The starting design was a 74-residue helical minibinder set against ubiquitin-related modifier 1 from Aspergillus oryzae. All structures and outcomes described here were predicted computationally, and none was tested by experiment.

Target sequence: MTTDTEINPESARPEAHGSLSVTVEFTGGLEMLFSNERKHSVTLPARLSDGGRPSISFLLEYLVKNVMKDERKELFMLEDNVRPGILVLINDADWELEGEEKYELQPADNIVFVSTLHGG

Starting binder sequence: SRLKRRYLEKFEIFLAYLRERYGLPKDVAEAFRREFERSLESASDEDVRRKYEEFERELRAIARAIKRERARRQ

Co-folded model of the target and the binder:
Amino acid sequence: MTTDTEINPESARPEAHGSLSVTVEFTGGLEMLFSNERKHSVTLPARLSDGGRPSISFLLEYLVKNVMKDERKELFMLEDNVRPGILVLINDADWELEGEEKYELQPADNIVFVSTLHGG
Amino acid sequence: SRLKRRYLEKFEIFLAYLRERYGLPKDVAEAFRREFERSLESASDEDVRRKYEEFERELRAIARAIKRERARRQ
């Protein structure tokens, strides 16, 4: 079951150093690279080892390393970033307007990867 | 290459997403597409991103309002 609450209510975890949960969705055929599941609950550390906060760049690396089940990485990533033709939405806003891969993730963010009608 | 073409293509993908996700009516999406294209015809390349941001923001707000209203009816 993937319906467990990603945010623990008032547990003993420190808020500043706990976990960060986001929802990731793949559409337009991209879901085939990720077990044919359109929606994924992803839990990341709220702070990286260097003290920084996870960005979309970190999420992309995480998805390719830990979530992607298809070996054809070029259908999702090209030159260390999403393939041209994939639209990335951060809470329904185009990531280009939010800082692209440098956008720092916030709790409960919804990140959508949309492929073209031709399927990426 | 044509910067305006890139943004028009991206805007079309965004419209298709909003139609699926939020139930944006087809005629509204087509009207926004035409208005965006028209606004880019008179724009310099340095203004294209700003115009895209303006249209994207307005369209997103409308799509969310539509979904919110439909959820209230259910």
């Amino acid at each position: 079951m993937t319906t467990d609450t990603e945010i623990n209510p008032e547990s003993a975890r420190p808020e500043a150093h706990g976990s960060l949960s986001v929802t990731v969705e793949f559409t337009g055929g991209l879901e085939m690279l990720f077990s044919n599941e359109r929606k994924h609950s992803v839990t990341l550390p709220a702070r990286l080892s260097d003290g920084g906060r996870p960005s979309i760049s970190f999420l992309l690396e995480y998805l390719v390393k830990n979530v992607m089940k298809d070996e054809r990485k070029e259908l999702f990533m090209l030159e260390d970033n999403v393939r041209p033709g994939i639209l990335v939405l951060i809470n329904d806003a185009d990531w280009e307007l939010e800082g692209e891969e440098k956008y720092e993730l916030q709790p409960a963010d919804n990140i959508v990867f949309v492929s073209t009608l031709h399927g990426g | 290459s044509r910067l305006k073409r890139r943004y028009l293509e991206k805007f079309e993908i965004f419209l298709a997403y909003l139609r699926e996700r939020y139930g944006l009516p087809k005629d509204v999406a087509e009207a926004f597409r035409r208005e965006f294209e028209r606004s880019l015809e008179s724009a310099s390349d340095e203004d294209v991103r700003r115009k895209y941001e303006e249209f994207e923001r307005e369209l997103r707000a409308i799509a969310r309002a539509i979904k919110r209203e439909r959820a209230r009816r259910q």

The binder met the target with helices 1 and 3. On helix 1, I13, F14 and Y17 covered a hydrophobic patch formed by the target's strand residues L87, L89, V112 and V114. Beside it lay an acidic stretch, target D92, D94 and E96, which formed hydrogen bonds and salt bridges with both helices. Binder E20 and R21 paired with target R38 and E25, respectively.

## Variant 1: E20D

The change E20D in helix 1 left predicted binding essentially unchanged. Aspartate is one methylene shorter than glutamate, and the salt bridge to target R38 dwindled to a marginal contact. Binder E12 gained contacts with target H118, while a few others lapsed. The starting design was retained.

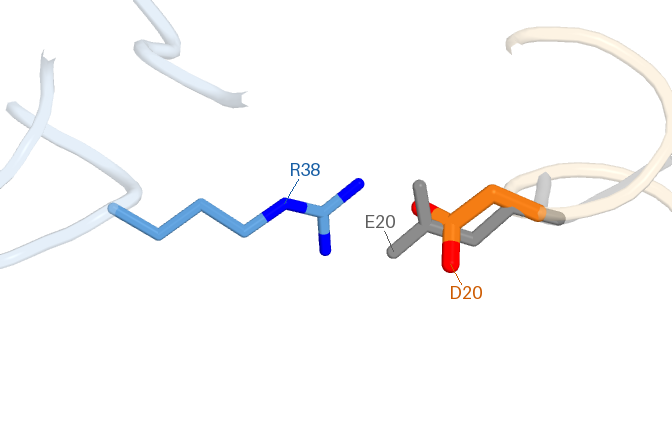
E20D is shown beside target R38, with the old side chain in gray, the new one in orange and the target in blue. Each close-up shows one of several predicted models, with close polar atoms joined by dashes; the discussion ignores those that don't recur across predictions.

## Variant 2: F32Y, E46A and R70A

A variant combining F32Y in helix 2 with E46A and R70A in helix 3 ranked about level with the starting design. None of these positions held a steady contact with the target before or after, which may explain the lack of effect. The changes were dropped.

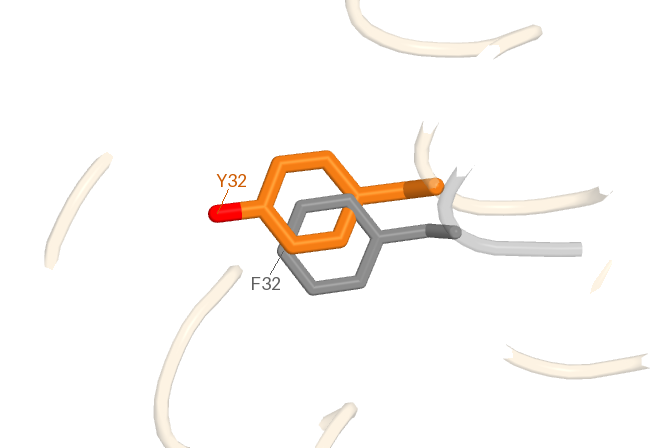
F32Y is shown with no target residue near enough to draw.

## Variant 3: I13L, Y17F, R68A and A71E

Together, I13L, Y17F, R68A and A71E improved predicted binding. Binder L13 still rested on target L87 and V114 but no longer on T116. Binder F17 kept the ring's contacts with target L89, V112 and V114 and, lacking a hydroxyl, gave up the hydrogen bond to D92. Binder R64 also lost its bonds to target N91 and D92, while positions 68 and 71 stayed out of contact.

A better nonpolar fit over the strands is a plausible reason, although no single change could be credited. All four were carried forward in the best design so far.

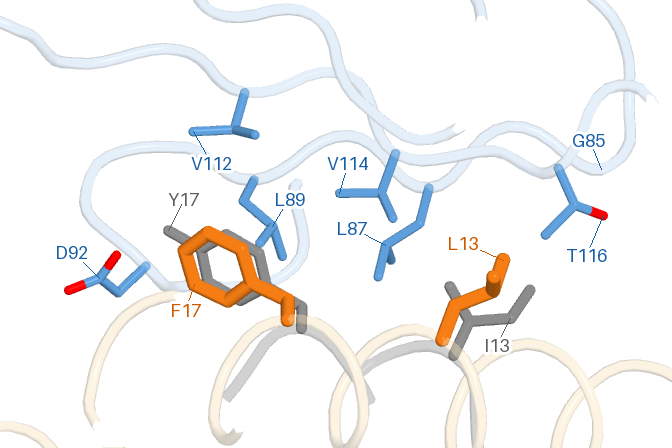
Y17F and I13L are shown with target G85, L87, L89, D92, V112, V114 and T116.

## Variant 4: E9R

With E9R in helix 1, the variant ranked worse than the best design so far. The glutamate had no steady partner, and the arginine only grazed target G85. Several contacts appeared elsewhere, including a salt bridge from binder R21 to target D92, so the contacts did not explain the decline. E9 was kept.

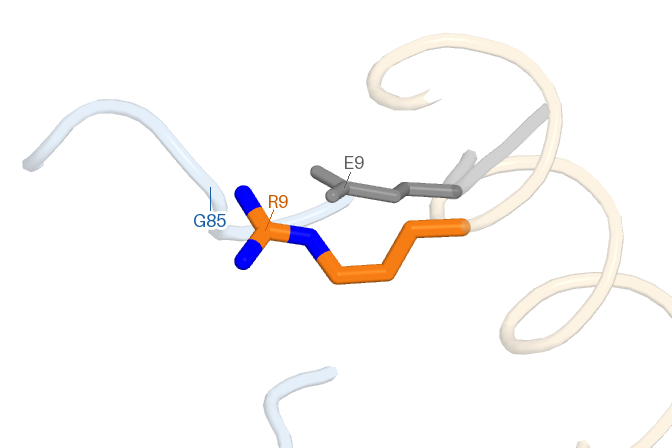
E9R is shown near target G85.

## Variant 5: L3V, R21K and M56 in place of E56

The combination of L3V, R21K and E56M was expected to enhance affinity greatly. At binder position 21, lysine exchanged the arginine's salt bridge with target E25 for one with D92 and added a hydrogen bond to N110. On helix 3, M56 lay against target D94, where the glutamate had bonded to that residue's backbone and touched L97. Position 3 made no steady contact, but binder R6 gained a salt bridge to target E96.

Removing a negative charge next to the acidic stretch may have helped, though the changes were not tested separately. This variant became the best design so far.

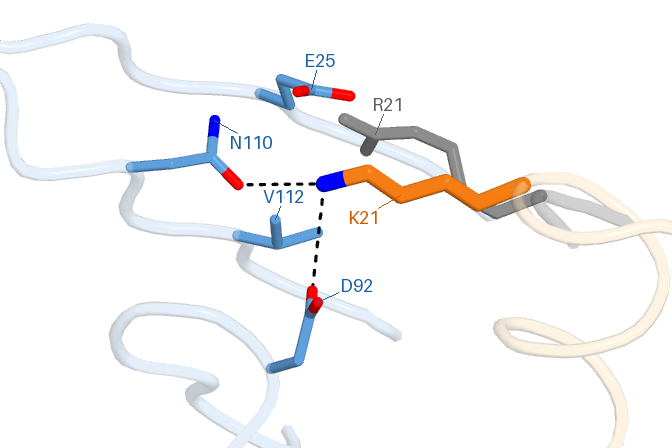
R21K is shown with target E25, D92, N110 and V112.

## Variant 6: E9R

On this new background, E9R made no appreciable difference to predicted binding. The arginine now reached the target's terminal G120 and hydrogen-bonded to its backbone, while binder K21, R49 and M56 each lost a contact. A bond to a probably flexible chain end may be worth little. The change was not adopted.

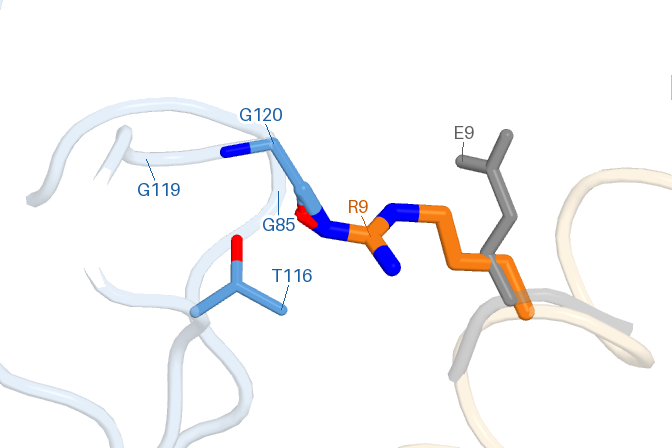
E9R is shown with target G85, T116, G119 and G120.

## Variant 7: K21S

The K21S variant ranked about the same as the best design so far. Serine gave up the lysine's links to target D92 and N110 and hydrogen-bonded to target E25 and R38 instead. With several polar partners in reach, this position apparently did not require a positive charge. K21 stayed.

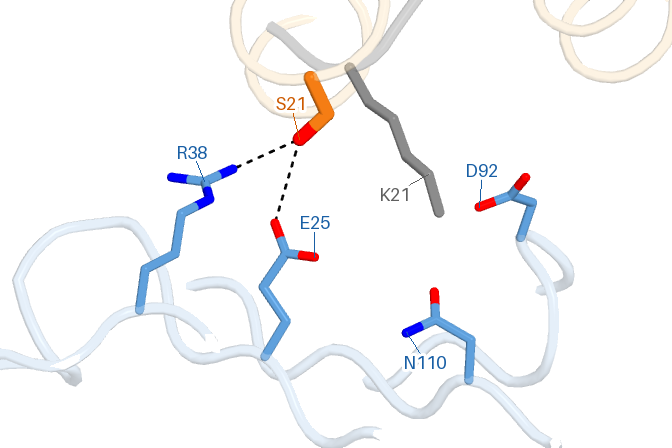
K21S is shown among target E25, R38, D92 and N110.

## Variant 8: E20D

Introduced into the best design so far, E20D was neutral for predicted binding. This time the aspartate preserved the salt bridge to target R38. Since the outcome matched that of variant 1, where the bridge lapsed, the pairing seemed to contribute little. E20 was retained.

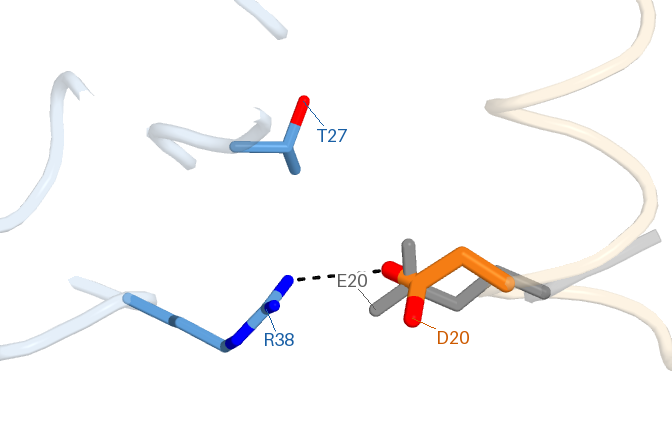
E20D is shown with target T27 and R38.

## Variant 9: Y52K

The change Y52K in helix 3 sharply reduced predicted binding. The tyrosine had lain against target D94 and hydrogen-bonded to it, whereas the lysine formed salt bridges with D94 and E96. Meanwhile, binder K10 lost its bridges to those same residues and shifted toward target P84 and G85, and binder R6 lost its bridge to E96. The new charge thus appeared to displace existing pairings while sacrificing the ring's packing. It was rejected.

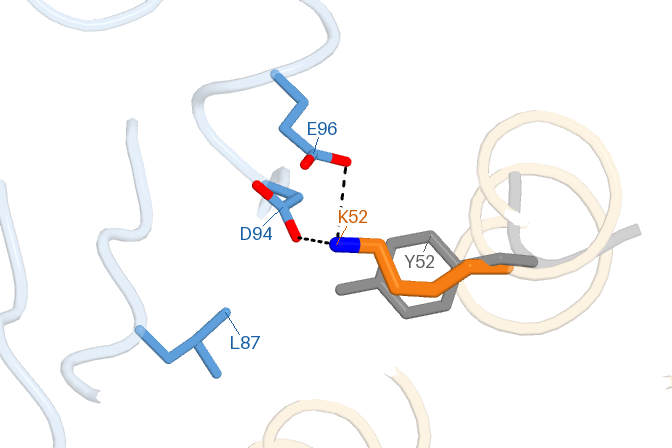
Y52K is shown with target L87, D94 and E96.

## Variant 10: R6Y

R6Y, early in helix 1, probably reduced predicted binding. The arginine's salt bridge with target E96 gave way to a glancing contact, and the bridge between binder E20 and target R38 also disappeared. A neutral ring may suit this acidic surface less well, but the outcome was uncertain. R6 was kept.

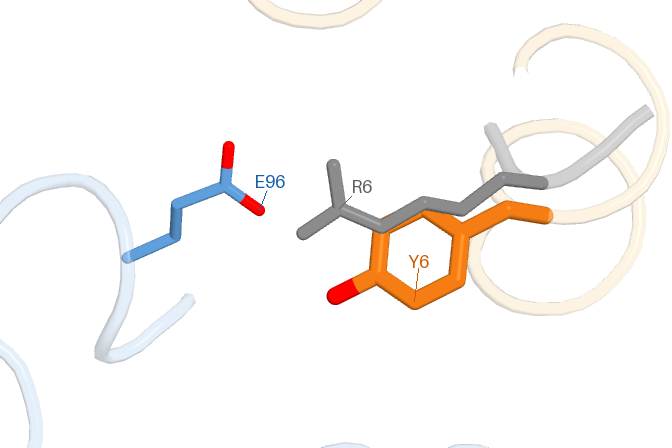
R6Y is shown beside target E96.

## Variant 11: Y7R, R49H and R64W

Predicted binding held steady when Y7R, R49H and R64W were made together. Binder R7 formed a salt bridge with target E96 in place of the tyrosine's hydrogen bond and packing, while H49 lost hold of E96 and only brushed target L97. Binder W64 lay against target D92, with a hydrogen bond replacing the salt bridge.

Binder R6 and K10 lost the same bridges as in variant 9, suggesting that their loss alone did not account for that decline, although gains here could have masked a cost. None of the changes was carried forward.

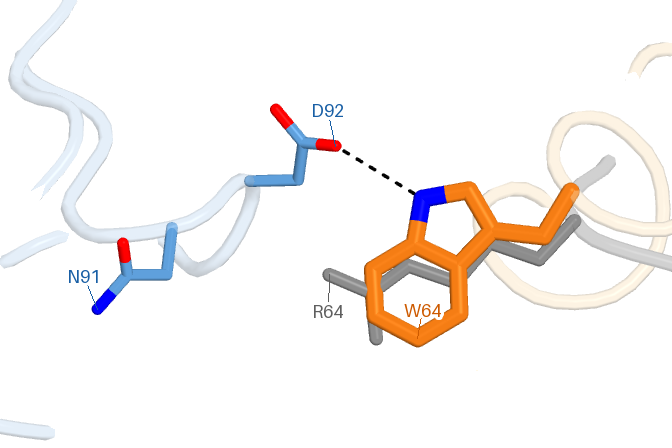
R64W is shown with target N91 and D92.

## Variant 12: E53A

E53A in helix 3 did not noticeably move the ranking. Alanine gave up most of the glutamate's contact with target L97, but binder R49 came to rest on that leucine and may have compensated. The longer side chain seemed dispensable, though E53 remained in the design.

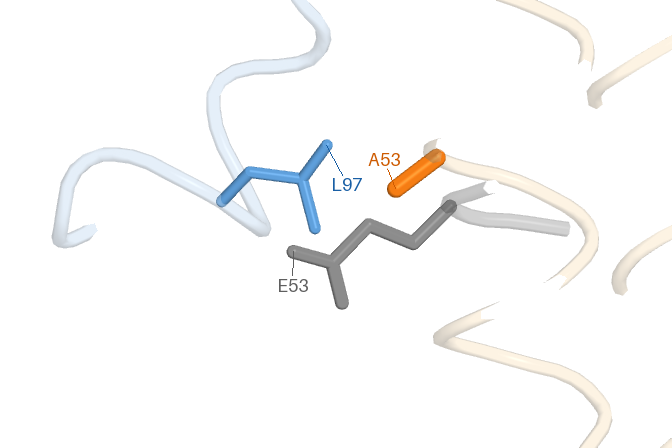
E53A is shown next to target L97.

## Variant 13: S42A, M56I and R64Y

The variant carrying S42A, M56I and R64Y ranked on a par with the best design so far. Position 42 on helix 2 had no steady target contact. Binder I56 lost the methionine's packing against target D94, while Y64 lay against target D92 and hydrogen-bonded to it in place of the arginine's salt bridge. The individual effects could have been small or opposed, and the set was dropped.

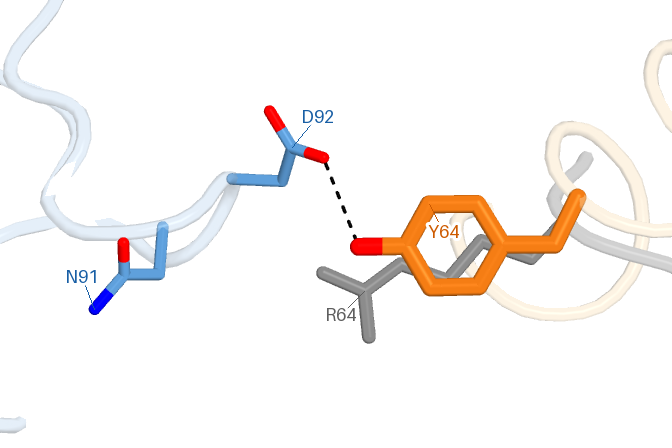
R64Y is shown with target N91 and D92.

## Variant 14: A16M

The single change A16M in helix 1 improved predicted binding. Alanine had made no steady contact, whereas the longer, flexible methionine reached target T116, in the loop just beyond the hydrophobic strands. No other contacts shifted, so the gain most likely came from extending the packed surface. M16 joined the best design so far.

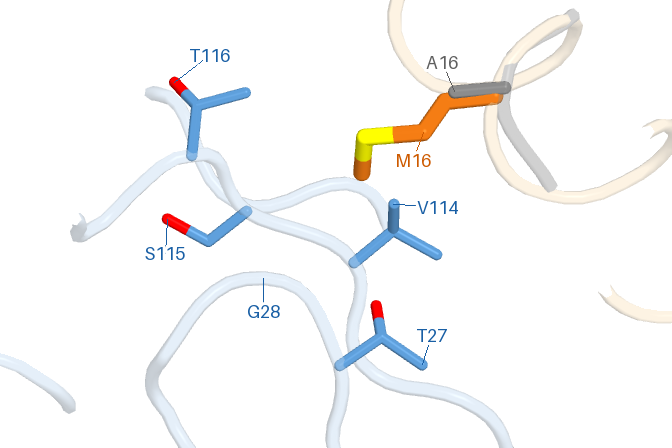
A16M is shown with target T27, G28, V114, S115 and T116.

## Variant 15: F14L

F14L in helix 1 was expected to reduce affinity substantially. The phenylalanine had spanned target L87 and L89, but leucine reached only L89, and binder F17 also lost contact with target D92. Hydrophobic character alone appeared insufficient here, probably because covering both leucines took the broad aromatic ring. F14 was retained.

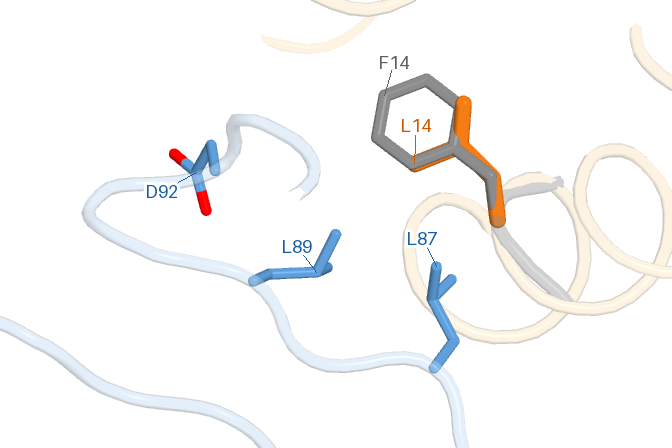
F14L is shown with target L87, L89 and D92.

## Variant 16: F17R

With F17R, the variant ranked far worse. The phenylalanine had contacted target L89, D92, V112 and V114. The altered binder could not be placed reliably on the target, so no new contacts could be assigned. Both tyrosine and phenylalanine had been accommodated here, and a likely cause was the cost of putting a charge against nonpolar side chains. The change was discarded.

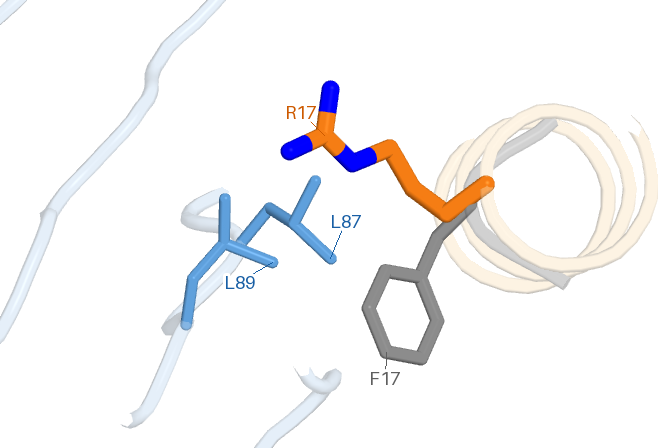
F17R is shown with target L87 and L89, with the old binder laid onto the new pose.

## Variant 17: Y52K

Repeated in the design containing M16, Y52K reduced predicted binding. As before, lysine paired with target D94 and E96 while binder R6 and K10 lost their salt bridges. The agreement between the two backgrounds suggested that another positive charge could not replace the tyrosine's packing and hydrogen bond at D94. Y52 stayed.

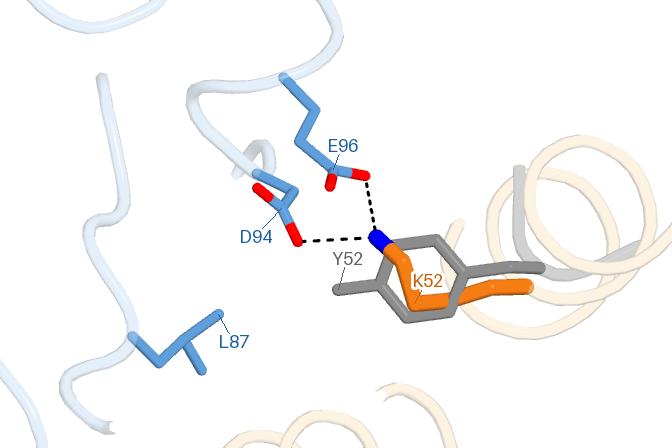
Y52K is shown alongside target L87, D94 and E96.

## Variant 18: E9R, V48A and I66V

Combining E9R with the helix 3 changes V48A and I66V left predicted binding much as it was. None of the three positions engaged the target steadily before or after, and contacts along the acidic stretch were both gained and lost. The changes were not kept.

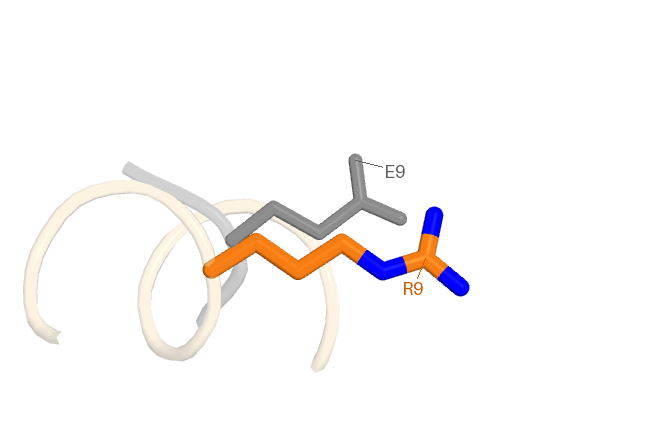
E9R is shown without target residues, as none lay close enough to draw.

## Variant 19: R64Y

On its own, R64Y slightly improved predicted binding. The arginine had bonded to the backbone of target N91 and made both packing contact and a salt bridge with D92, whereas the tyrosine made just a hydrogen bond to D92. These contacts did not explain the gain. A benefit this small may have been offset by the accompanying changes in variant 13. Y64 was adopted.

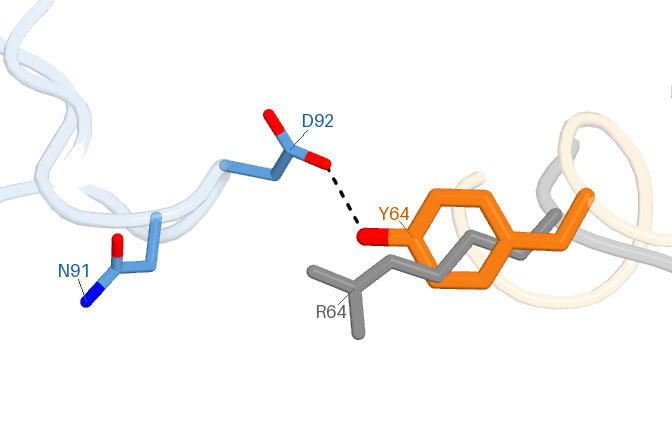
R64Y is shown beside target N91 and D92.

## The final design and the target's preferences

Variant 19 was the best design overall. It carried L3V, I13L, A16M, Y17F, R21K, E56M, R64Y, R68A and A71E, ranked far better than the starting design and had a confidently predicted interface.

Final binder sequence: SRVKRRYLEKFELFLMFLREKYGLPKDVAEAFRREFERSLESASDEDVRRKYEEFMRELRAIAYAIKAERERRQ

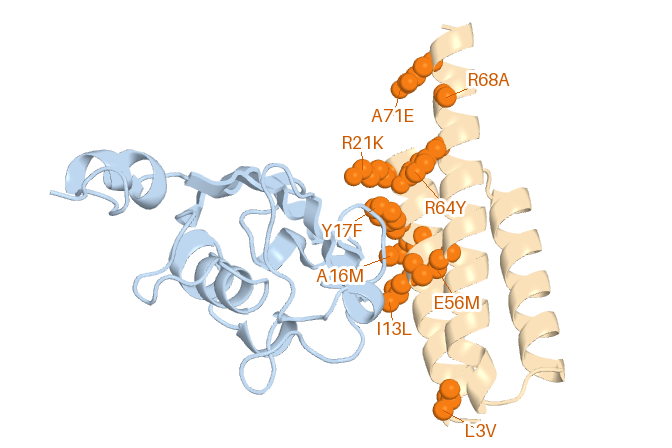
The whole final complex is shown with the target in pale blue, the binder in pale orange and the side chains that differ from the start as orange spheres.

The predictions favored a nonpolar face on helix 1 over target L87, L89, V112 and V114. Aromatic rings at binder positions 14 and 17 formed its center, supported by leucine at 13 and extended to target T116 by methionine at 16.

Along the acidic stretch, they favored tyrosine at binder position 52 against target D94 and, slightly, tyrosine at 64 against D92. Binder R6, Y7, K10, Y22, R49 and R60 supplied the surrounding positive charges and hydrogen bonds. An uncharged methionine at 56 accompanied the largest gain, though its share was not isolated. Binder positions 20, 21 and 53 tolerated shorter side chains.

The predictions argued against shrinking binder F14, placing a charge at 17, exchanging Y52 for lysine and, less certainly, replacing R6 with tyrosine. Arginine at position 9 brought no gain in any variant. Despite the target's acidic surface, the predictions favored preserving aromatic contacts and extending nonpolar packing over simply adding positive charge.